Interviewer: We start from a 118-residue nanobody against endothelial differentiation-related factor 1.

The target sequence is: MGAAGQNKQHSITKNTAKLDRETEELHHDRVTLEVGKVIQRGRQSKGLTQKDLATKINEKPQVIADYESGRAIPNNQVLGKIERAIGLKLRGKDIGKPIEKGPKAK

The starting binder is: QVQLQESGGGLVQAGGSLRLSCAASGTTVSIYNMGWYRQAPGKEREFVATISSGGRTYYADSVKGRFTISRDNAKNTVYLQMNSLKPEDTAVYYCAVIDFSDPPPDYWGQGTQVTVSS

In silico complex, binder last:
């Protein structure tokens, strides 16, 4: 079989260049509109302004605005703080579902 | 203990109005965020309207322009004025105190039935 050398050289050279370019282009996704809307709805259902929520989680108000509008690149620590403050999941497959049930009677 | 007593529900024709009241005892409504929530049979409870301790109000999209939440601090009472009622507004309506103390308990009343006939 006289074909031994021809496939190796072409495949190796092309694949290396393509992989490097694709890795650089797939960096970060912004907060989705779905997540931003869940944050807004959860905040409003608790009567909180964006400043109120930001103060509760020790962030600047602009951070909340950026998350709600979908402009932010998400940070897991910030998302976790928002989840706890509004009582809704913001990550995984259950986005928008309660972490706790609604207001409790006592 | 915090107690909330809703009143003002009943049967009303579509297009009509009702005003719900939530009288509070054991707490002061002016220092907490307060809210109205509703639950129709077979559905999840949904937020209707909230009022912050600072007076800012928020409404669910389905009720904007028709419902108004307000607070009378002298009477320690929260109200929900419901205008242009639709059959889809039929539900048990609950008043709630929203407390963000850590760990925060939330308090809500026994509810008042609103039924809107076509």
């Amino acid at each position: 079989m006289g074909a031994a050398g021809q496939n190796k050289q072409h495949s190796i050279t092309k694949n290396t260049a393509k992989l490097d370019r694709e890795t650089e282009e797939l960096h970060h996704d912004r907060v989705t509109l779905e997540v931003g809307k869940v944050i807004q709805r959860g905040r409003q259902s608790k009567g909180l302004t964006q400043k109120d929520l930001a103060t509760k989680i020790n962030e600047k108000p602009q951070v909340i605005a950026d998350y709600e509008s979908g402009r932010a690149i998400p940070n897991n620590q910030v998302l976790g703080k928002i989840e706890r403050a509004i009582g809704l999941k913001l990550r995984g497959k259950d986005i928008g579902k309660p972490i706790e049930k609604g207001p409790k009677a006592k | 203990q915090v107690q909330l007593q809703e009143s003002g529900g009943g049967l009303v024709q579509a297009g009509g109005s009702l005003r719900l009241s939530c009288a509070a005892s054991g707490t002061t409504v002016s220092i907490y965020n307060m809210g109205w929530y509703r639950q129709a049979p077979g559905k999840e409870r949904e937020f209707v309207a909230t009022i912050s301790s600072g007076g800012r109000t928020y409404y669910a999209d389905s009720v904007k322009g028709r419902f108004t939440i307000s607070r009378d601090n002298a009477k320690n009472t929260v109200y929900l004025q419901m205008n242009s009622l639709k059959p889809e507004d039929t539900a048990v309506y609950y008043c709630a105190v929203i407390d963000f103390s850590d760990p925060p308990p939330d308090y809500w009343g026994q509810g008042t039935q609103v039924t809107v006939s076509s």

How does it sit?

Designer: It covers the end of a target helix, Gln44 to Lys46, and the following loop, Gly47 to Thr49. Numbering runs sequentially along each chain, without an antibody scheme. The binder's Asn33, Tyr37, Thr50 and Tyr58 form hydrogen bonds to the target backbone there, while framework Phe47 lies against Gln44 and Ser45. The binder's Arg56 meets Thr49, and Ile98 and Phe100 in CDR3 meet Lys46. All structures here are computer models, and every binding effect is predicted from them rather than measured.

Interviewer: Each mutation is in the binder. One variant changes asparagine 33 to glutamine, threonine 50 to asparagine and tyrosine 58 to asparagine. Asn33 bonds to the backbone of Lys46 and Gly47, Thr50 to that of Gln44, and Tyr58 to that of Leu48. What happens?

Designer: It scores far below the start, with no reliable placement on the target. The replacements can all form hydrogen bonds, but their reach differs, which probably matters against a backbone. No single mutation can be blamed.

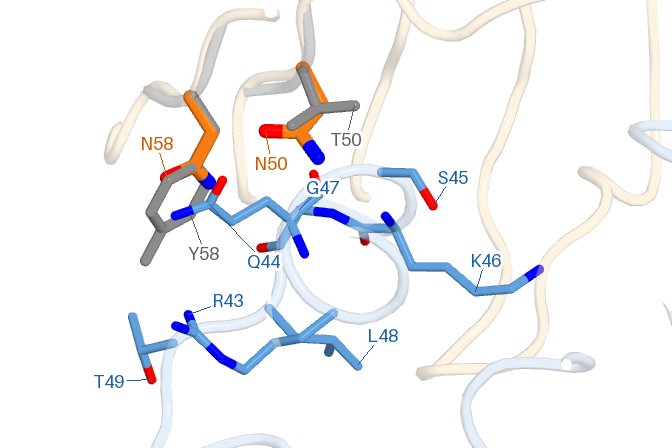
Tyrosine 58 and threonine 50 to asparagine, overlaid on the earlier pose near Gln44 to Leu48, with old side chains gray, new ones orange and target residues blue. Each close-up shows one of several predicted models, with close polar atoms joined by dashes; the text counts only contacts that most of the models share.

Interviewer: What about tyrosine 107 to arginine, at a CDR3 position with no lasting hold on the target?

Designer: That scores level with the start, which remains the running best. Arginine finds no regular partner either, so its charge seems to go unused.

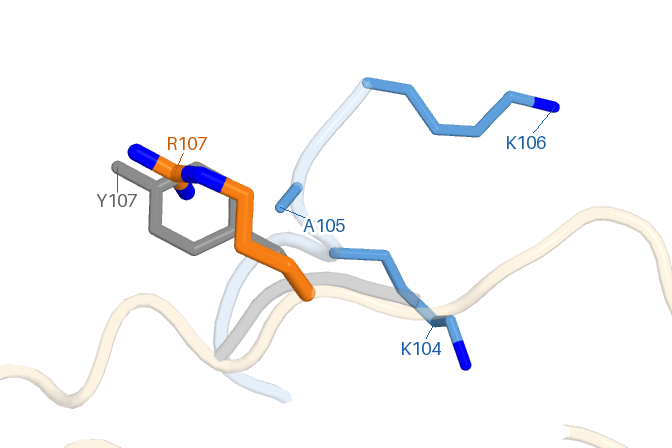
Tyrosine 107 to arginine, with the target's Lys104, Ala105 and Lys106.

Interviewer: And isoleucine 98 to proline? Ile98 rests against the target's Lys46.

Designer: It scores above the start and becomes the running best. Proline touches the same lysine, so no new partner explains the gain. Its ring restricts the backbone and may hold CDR3 in a suitable shape.

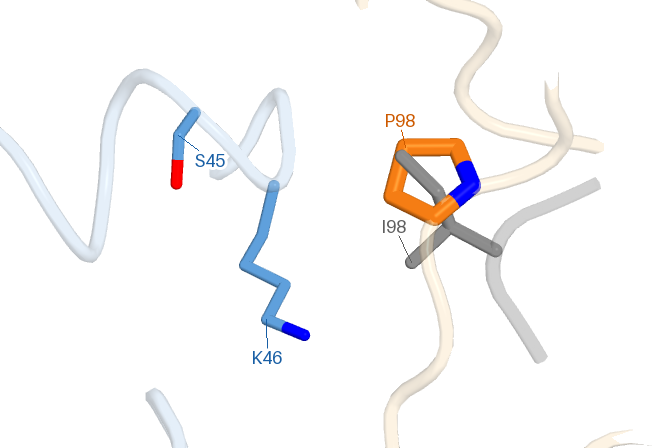
Isoleucine 98 to proline, beside the target's Ser45 and Lys46.

Interviewer: Take threonine 57 to leucine, phenylalanine 100 to glycine and serine 101 to glycine. Only Phe100 has regular partners: Lys46, Leu48 and Lys56.

Designer: The score hardly moves, and the running best stands. None of the new residues holds the target, so the phenylalanine's contacts appear dispensable, at least in this combination.

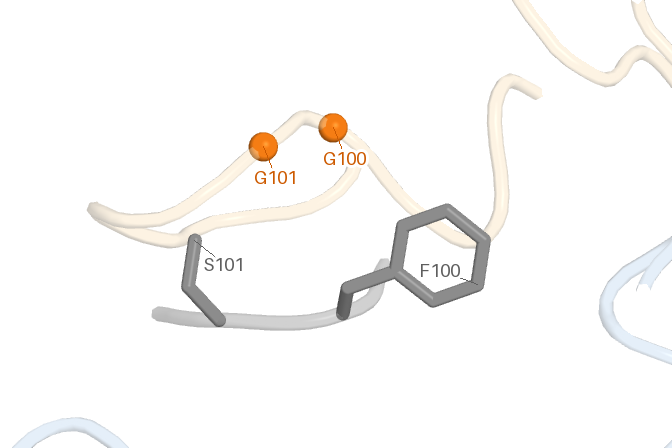
Phenylalanine 100 and serine 101 to glycine, with the old binder overlaid on the new pose and no target residue close enough to draw.

Interviewer: How does serine 101 to glycine fare alone, given that the serine makes no persistent contact?

Designer: It scores about the same and isn't kept. Glycine makes none either, and any extra flexibility brings no evident benefit.

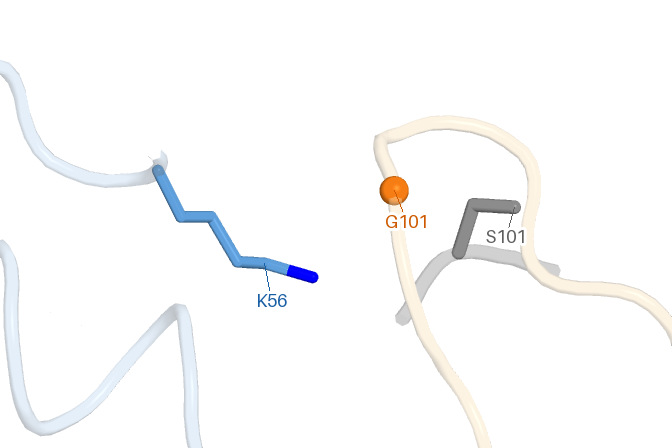
Serine 101 to glycine near the target's Lys56, with the old binder overlaid on the new pose.

Interviewer: Now threonine 50 and tyrosine 58 both go to phenylalanine, with proline 98 to threonine and proline 103 to aspartate. Thr50 and Tyr58 cover the stretch from Gln44 to Leu48, Pro98 meets Lys46, and Pro103 is unengaged.

Designer: This falls far below the running best, and its pose is uncertain. Phenylalanine at 50 adds bulk and lacks a hydroxyl to bond with the Gln44 backbone. That could be the trouble, though the other mutations may contribute.

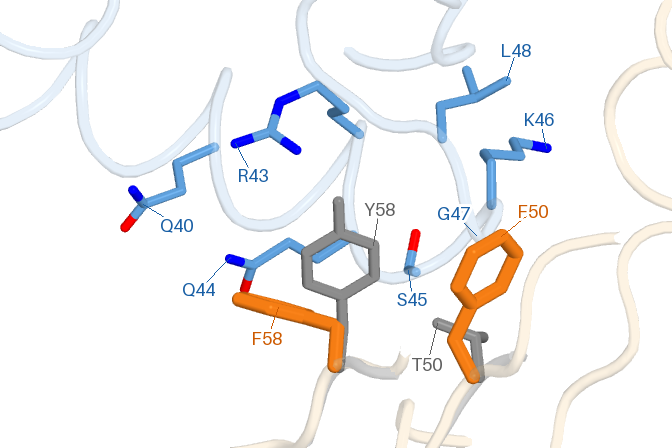
Tyrosine 58 and threonine 50 to phenylalanine, overlaid on the earlier pose around the target's Gln44 to Leu48.

Interviewer: Suppose we change serine 52 to arginine, arginine 56 to tyrosine, proline 98 to asparagine and aspartate 102 to asparagine. Ser52 grazes Gly47, Arg56 leans on Thr49, Pro98 meets Lys46, and Asp102 has no regular partner.

Designer: The variant scores far below the running best and has no convincing docked position. A long arginine might crowd the target's loop, and losing Pro98 might loosen CDR3, but the effects can't be separated.

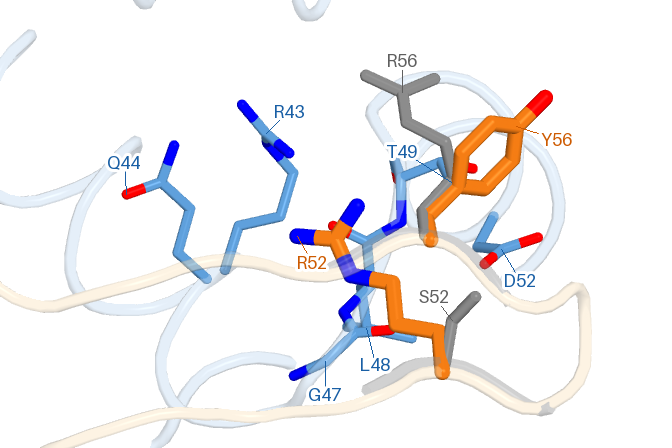
Serine 52 to arginine and arginine 56 to tyrosine, overlaid on the earlier pose near the target's Gly47, Thr49 and Asp52.

Interviewer: What of tyrosine 58 to serine, proline 104 to leucine and proline 105 to tyrosine? The tyrosine lies across Gln44, Gly47 and Leu48, while neither proline grips the target.

Designer: It comes in far below the running best, without a trustworthy pose. Serine keeps a hydroxyl but cannot cover the surface a ring does. That is a plausible cause, as is the loss of two prolines that could shape CDR3.

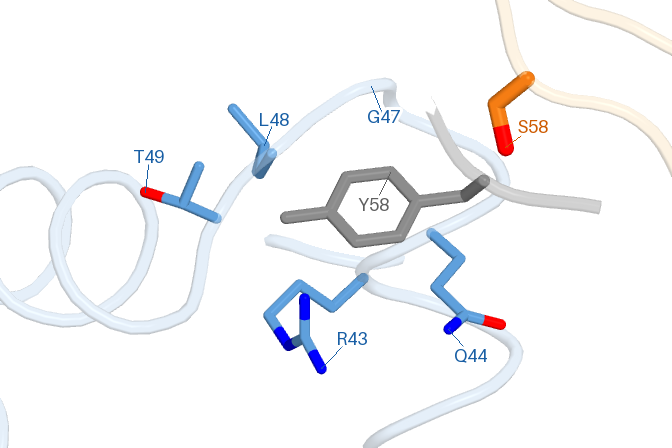
Tyrosine 58 to serine, beside the target's Gln44, Gly47 and Leu48.

Interviewer: Consider glycine 54 to serine, arginine 56 to serine and serine 101 to glycine. Of these, only Arg56 holds the target, at Thr49.

Designer: The score is essentially unchanged, so the running best stays. Both new serines brush Thr49, and Gly101 remains unengaged. This edge of the site apparently doesn't need a long, charged side chain.

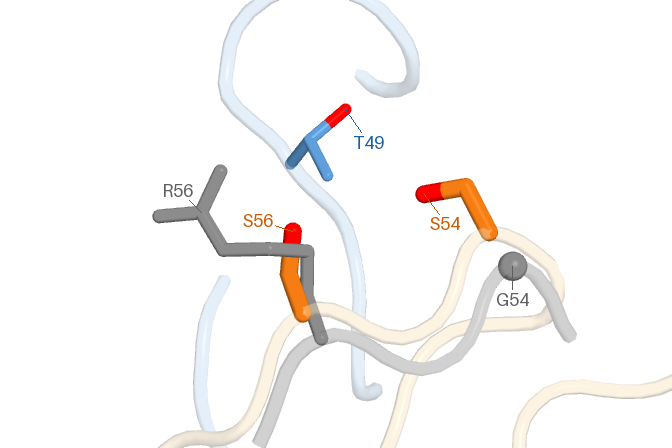
Arginine 56 and glycine 54 to serine, near the target's Thr49.

Interviewer: Another variant has tyrosine 32 to asparagine, with phenylalanine 100, serine 101 and proline 104 each to glycine. Phe100 lies against Lys46, Leu48 and Lys56, and the others lack regular contacts.

Designer: It scores above the running best, and all four mutations carry forward. The pose shifts: Gly100's backbone forms a hydrogen bond to Lys56, and Gly101 lightly meets Lys46, Arg84 and Ala85. Asn32 and Gly104 stay unengaged. A more pliable CDR3 may settle better, but the glycines at 100 and 101 brought no gain in an earlier combination, so the credit belongs to the set.

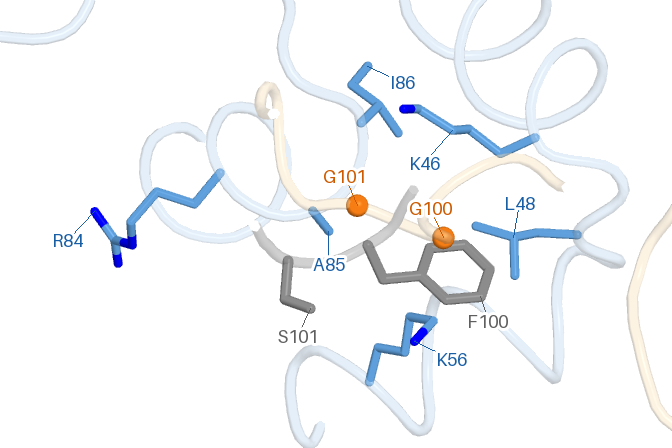
Phenylalanine 100 and serine 101 to glycine, near the target's Lys46, Lys56, Arg84 and Ala85.

Interviewer: What does proline 98 to aspartate do? The proline still sits against Lys46.

Designer: It drops the score far below the running best and leaves the placement unresolved. One might expect a salt bridge to the lysine, but this spot seems to prefer a compact, nonpolar ring, perhaps against the lysine's hydrocarbon stem.

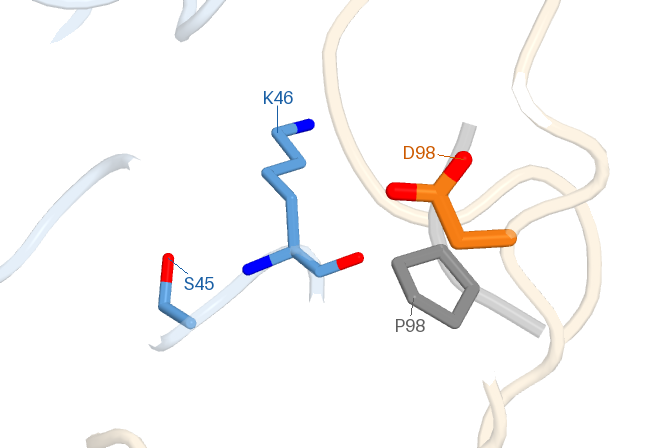
Proline 98 to aspartate, overlaid on the earlier pose beside the target's Ser45 and Lys46.

Interviewer: And glycine 54 to serine alone, where the glycine has no real contact?

Designer: That scores on a par with the running best and isn't adopted. The serine skims Thr49, presumably too lightly to matter.

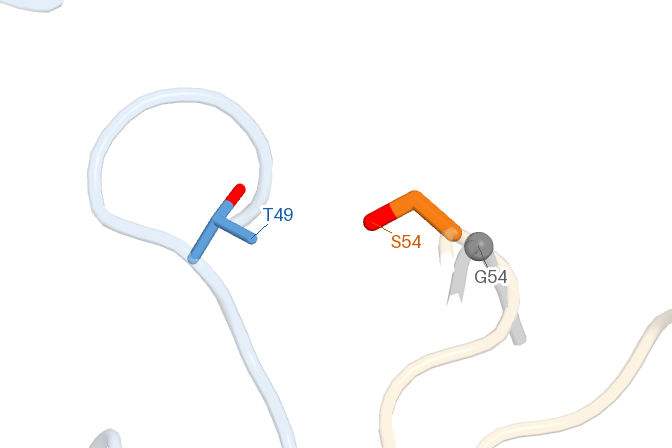
Glycine 54 to serine, near the target's Thr49.

Interviewer: Next come threonine 50 to isoleucine, glycine 101 to asparagine and aspartate 106 to asparagine. Thr50 bonds to the Gln44 backbone and touches Ser45 and Gly47. Gly101 grazes Lys46, Arg84 and Ala85, and Asp106 is unengaged.

Designer: Together they score far below the running best, with no dependable pose. Isoleucine branches like threonine but lacks its hydroxyl. With the asparagine and phenylalanine variants, this suggests that position 50 needs both small size and a hydrogen bond, though it never changes alone.

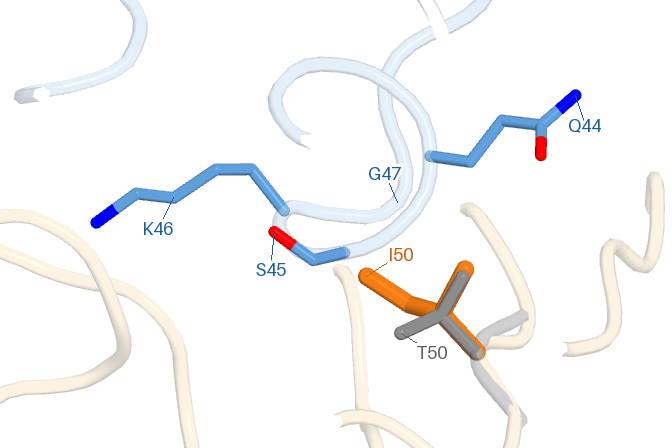
Threonine 50 to isoleucine, overlaid on the earlier pose by the target's Gln44, Ser45 and Gly47.

Interviewer: What if tyrosine 58 to asparagine accompanies three reversions: asparagine 32 to tyrosine, glycine 100 to phenylalanine and glycine 101 to serine? Tyr58 now bonds to Arg43 besides covering Gln44, Gly47 and Leu48. Gly100 bonds to Lys56, Gly101 makes its light contacts, and Asn32 has no regular partner.

Designer: The result is far below the running best, and no clear pose emerges. The restored residues were all tolerated in earlier designs, so suspicion falls on losing the ring at 58, although undoing much of the previous gain could also count.

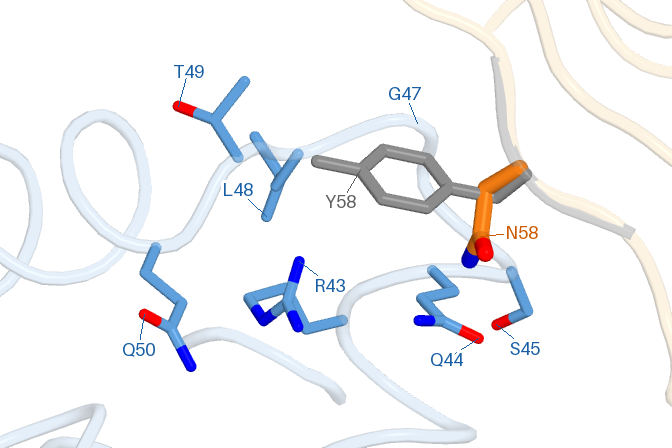
Tyrosine 58 to asparagine, overlaid on the earlier pose near the target's Arg43, Gln44, Gly47 and Leu48.

Interviewer: How about aspartate 106 to glutamate? The aspartate doesn't consistently reach the target.

Designer: There is no real change in score, so it is left behind. The longer glutamate just reaches Lys46, but so glancing a meeting of opposite charges seems to add little.

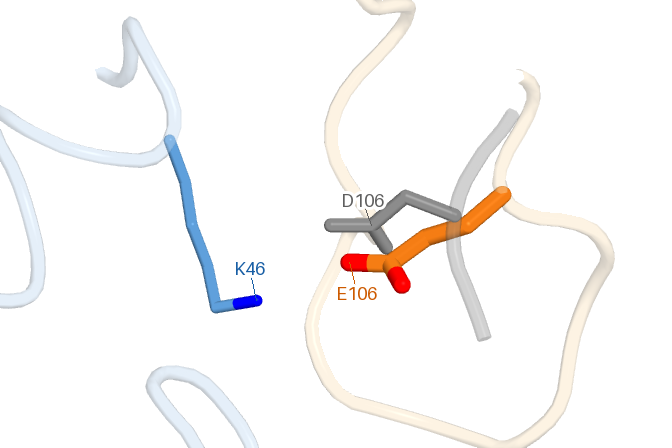
Aspartate 106 to glutamate, near the target's Lys46.

Interviewer: Take isoleucine 31, glycine 54 and arginine 56, each to serine. Arg56 rests on Thr49, and the other two have no lasting contacts.

Designer: This scores above the running best and replaces it, with all three serines kept. Ser54 and Ser56 brush Thr49, while Ser31 stays off the target, so the contacts don't explain the gain. The mutation at 31 is the new ingredient, but Ser54 and Ser56 were previously paired on a different background, so it can't take sole credit.

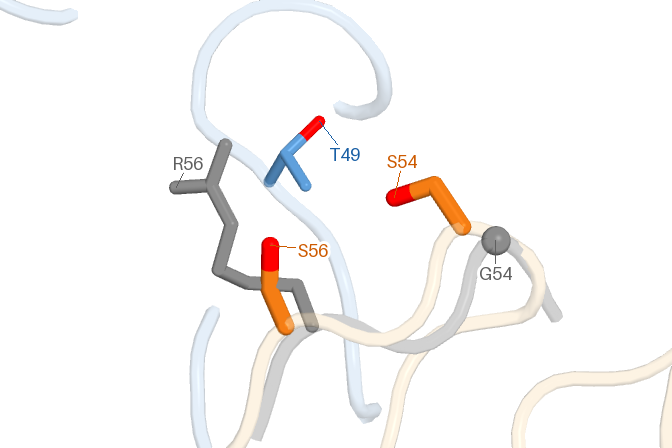
Arginine 56 and glycine 54 to serine, beside the target's Thr49.

Interviewer: Then there is serine 52 to histidine, tyrosine 58 to threonine, tyrosine 59 to serine and proline 103 to valine. Ser52 lightly meets Gly47, Thr49 and Asp52, and Tyr58 covers Gln44, Gly47 and Leu48. Pro103 grazes the target's Lys104, and Tyr59 is unengaged.

Designer: It lands far below the running best, with its position on the target in doubt. Again position 58 loses its tyrosine and position 52 gains bulk. Either could disturb the fit against the target's loop.

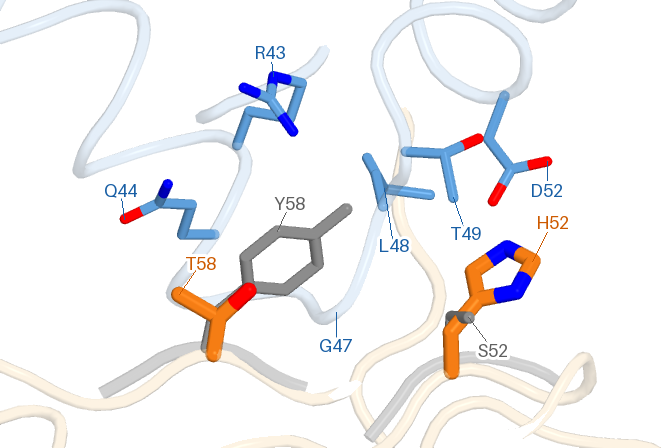
Tyrosine 58 to threonine and serine 52 to histidine, overlaid on the earlier pose near the target's Gln44, Gly47, Thr49 and Asp52.

Interviewer: And proline 98 to isoleucine, restoring the original residue against Lys46?

Designer: That scores far below the running best. Isoleucine still touches Lys46, and Gly100 even gains a backbone hydrogen bond to Lys56, so the contacts don't account for the drop. Proline's advantage probably lies in loop shape, which may matter more now that CDR3 is rich in glycine.

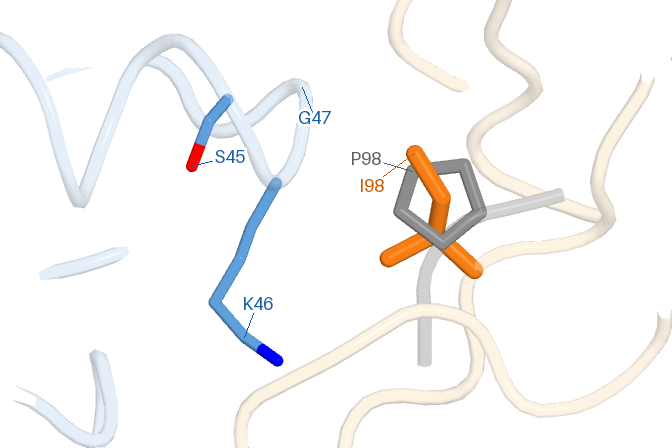
Proline 98 to isoleucine, beside the target's Ser45, Lys46 and Gly47.

Interviewer: Which design comes out best overall?

Designer: The one with Ser31, Asn32, Ser54, Ser56, Pro98, Gly100, Gly101 and Gly104. It scores far above the start, and its predicted interface carries moderate confidence.

Its sequence is: QVQLQESGGGLVQAGGSLRLSCAASGTTVSSNNMGWYRQAPGKEREFVATISSSGSTYYADSVKGRFTISRDNAKNTVYLQMNSLKPEDTAVYYCAVPDGGDPGPDYWGQGTQVTVSS

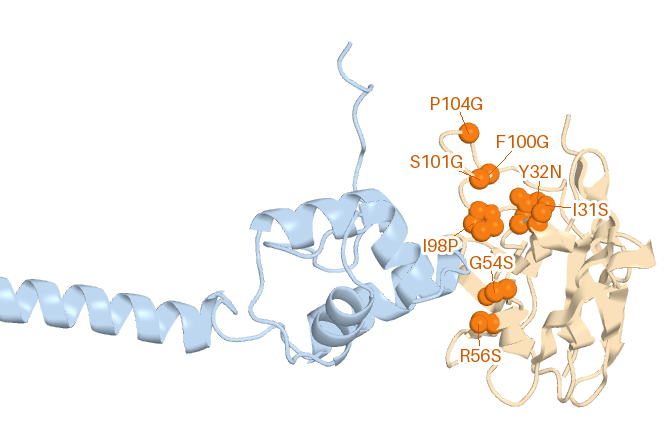
The final complex, with the target pale blue, the binder pale orange and side chains that differ from the start shown as orange spheres.

Interviewer: So what does this target want from a binder?

Designer: The predictions favor a close fit around its helix end and loop, from Gln44 to Leu48. Polar binder side chains bond to the backbone there: Asn33 to Lys46 and Gly47, Tyr37 to Ser45, and Thr50 to Gln44. Aromatic rings supply the cover, with Phe47 over Gln44 and Ser45, and Tyr58 over Gln44, Gly47 and Leu48. Proline at 98, against Lys46, is the best-supported preference because single mutations isolate it. Around this core, small residues suffice at 54, 56, 100 and 101.

The predictions argue against aspartate or isoleucine at 98. They also discourage replacing Thr50 or Tyr58 and adding bulk at 52, though that evidence comes only from combined mutations.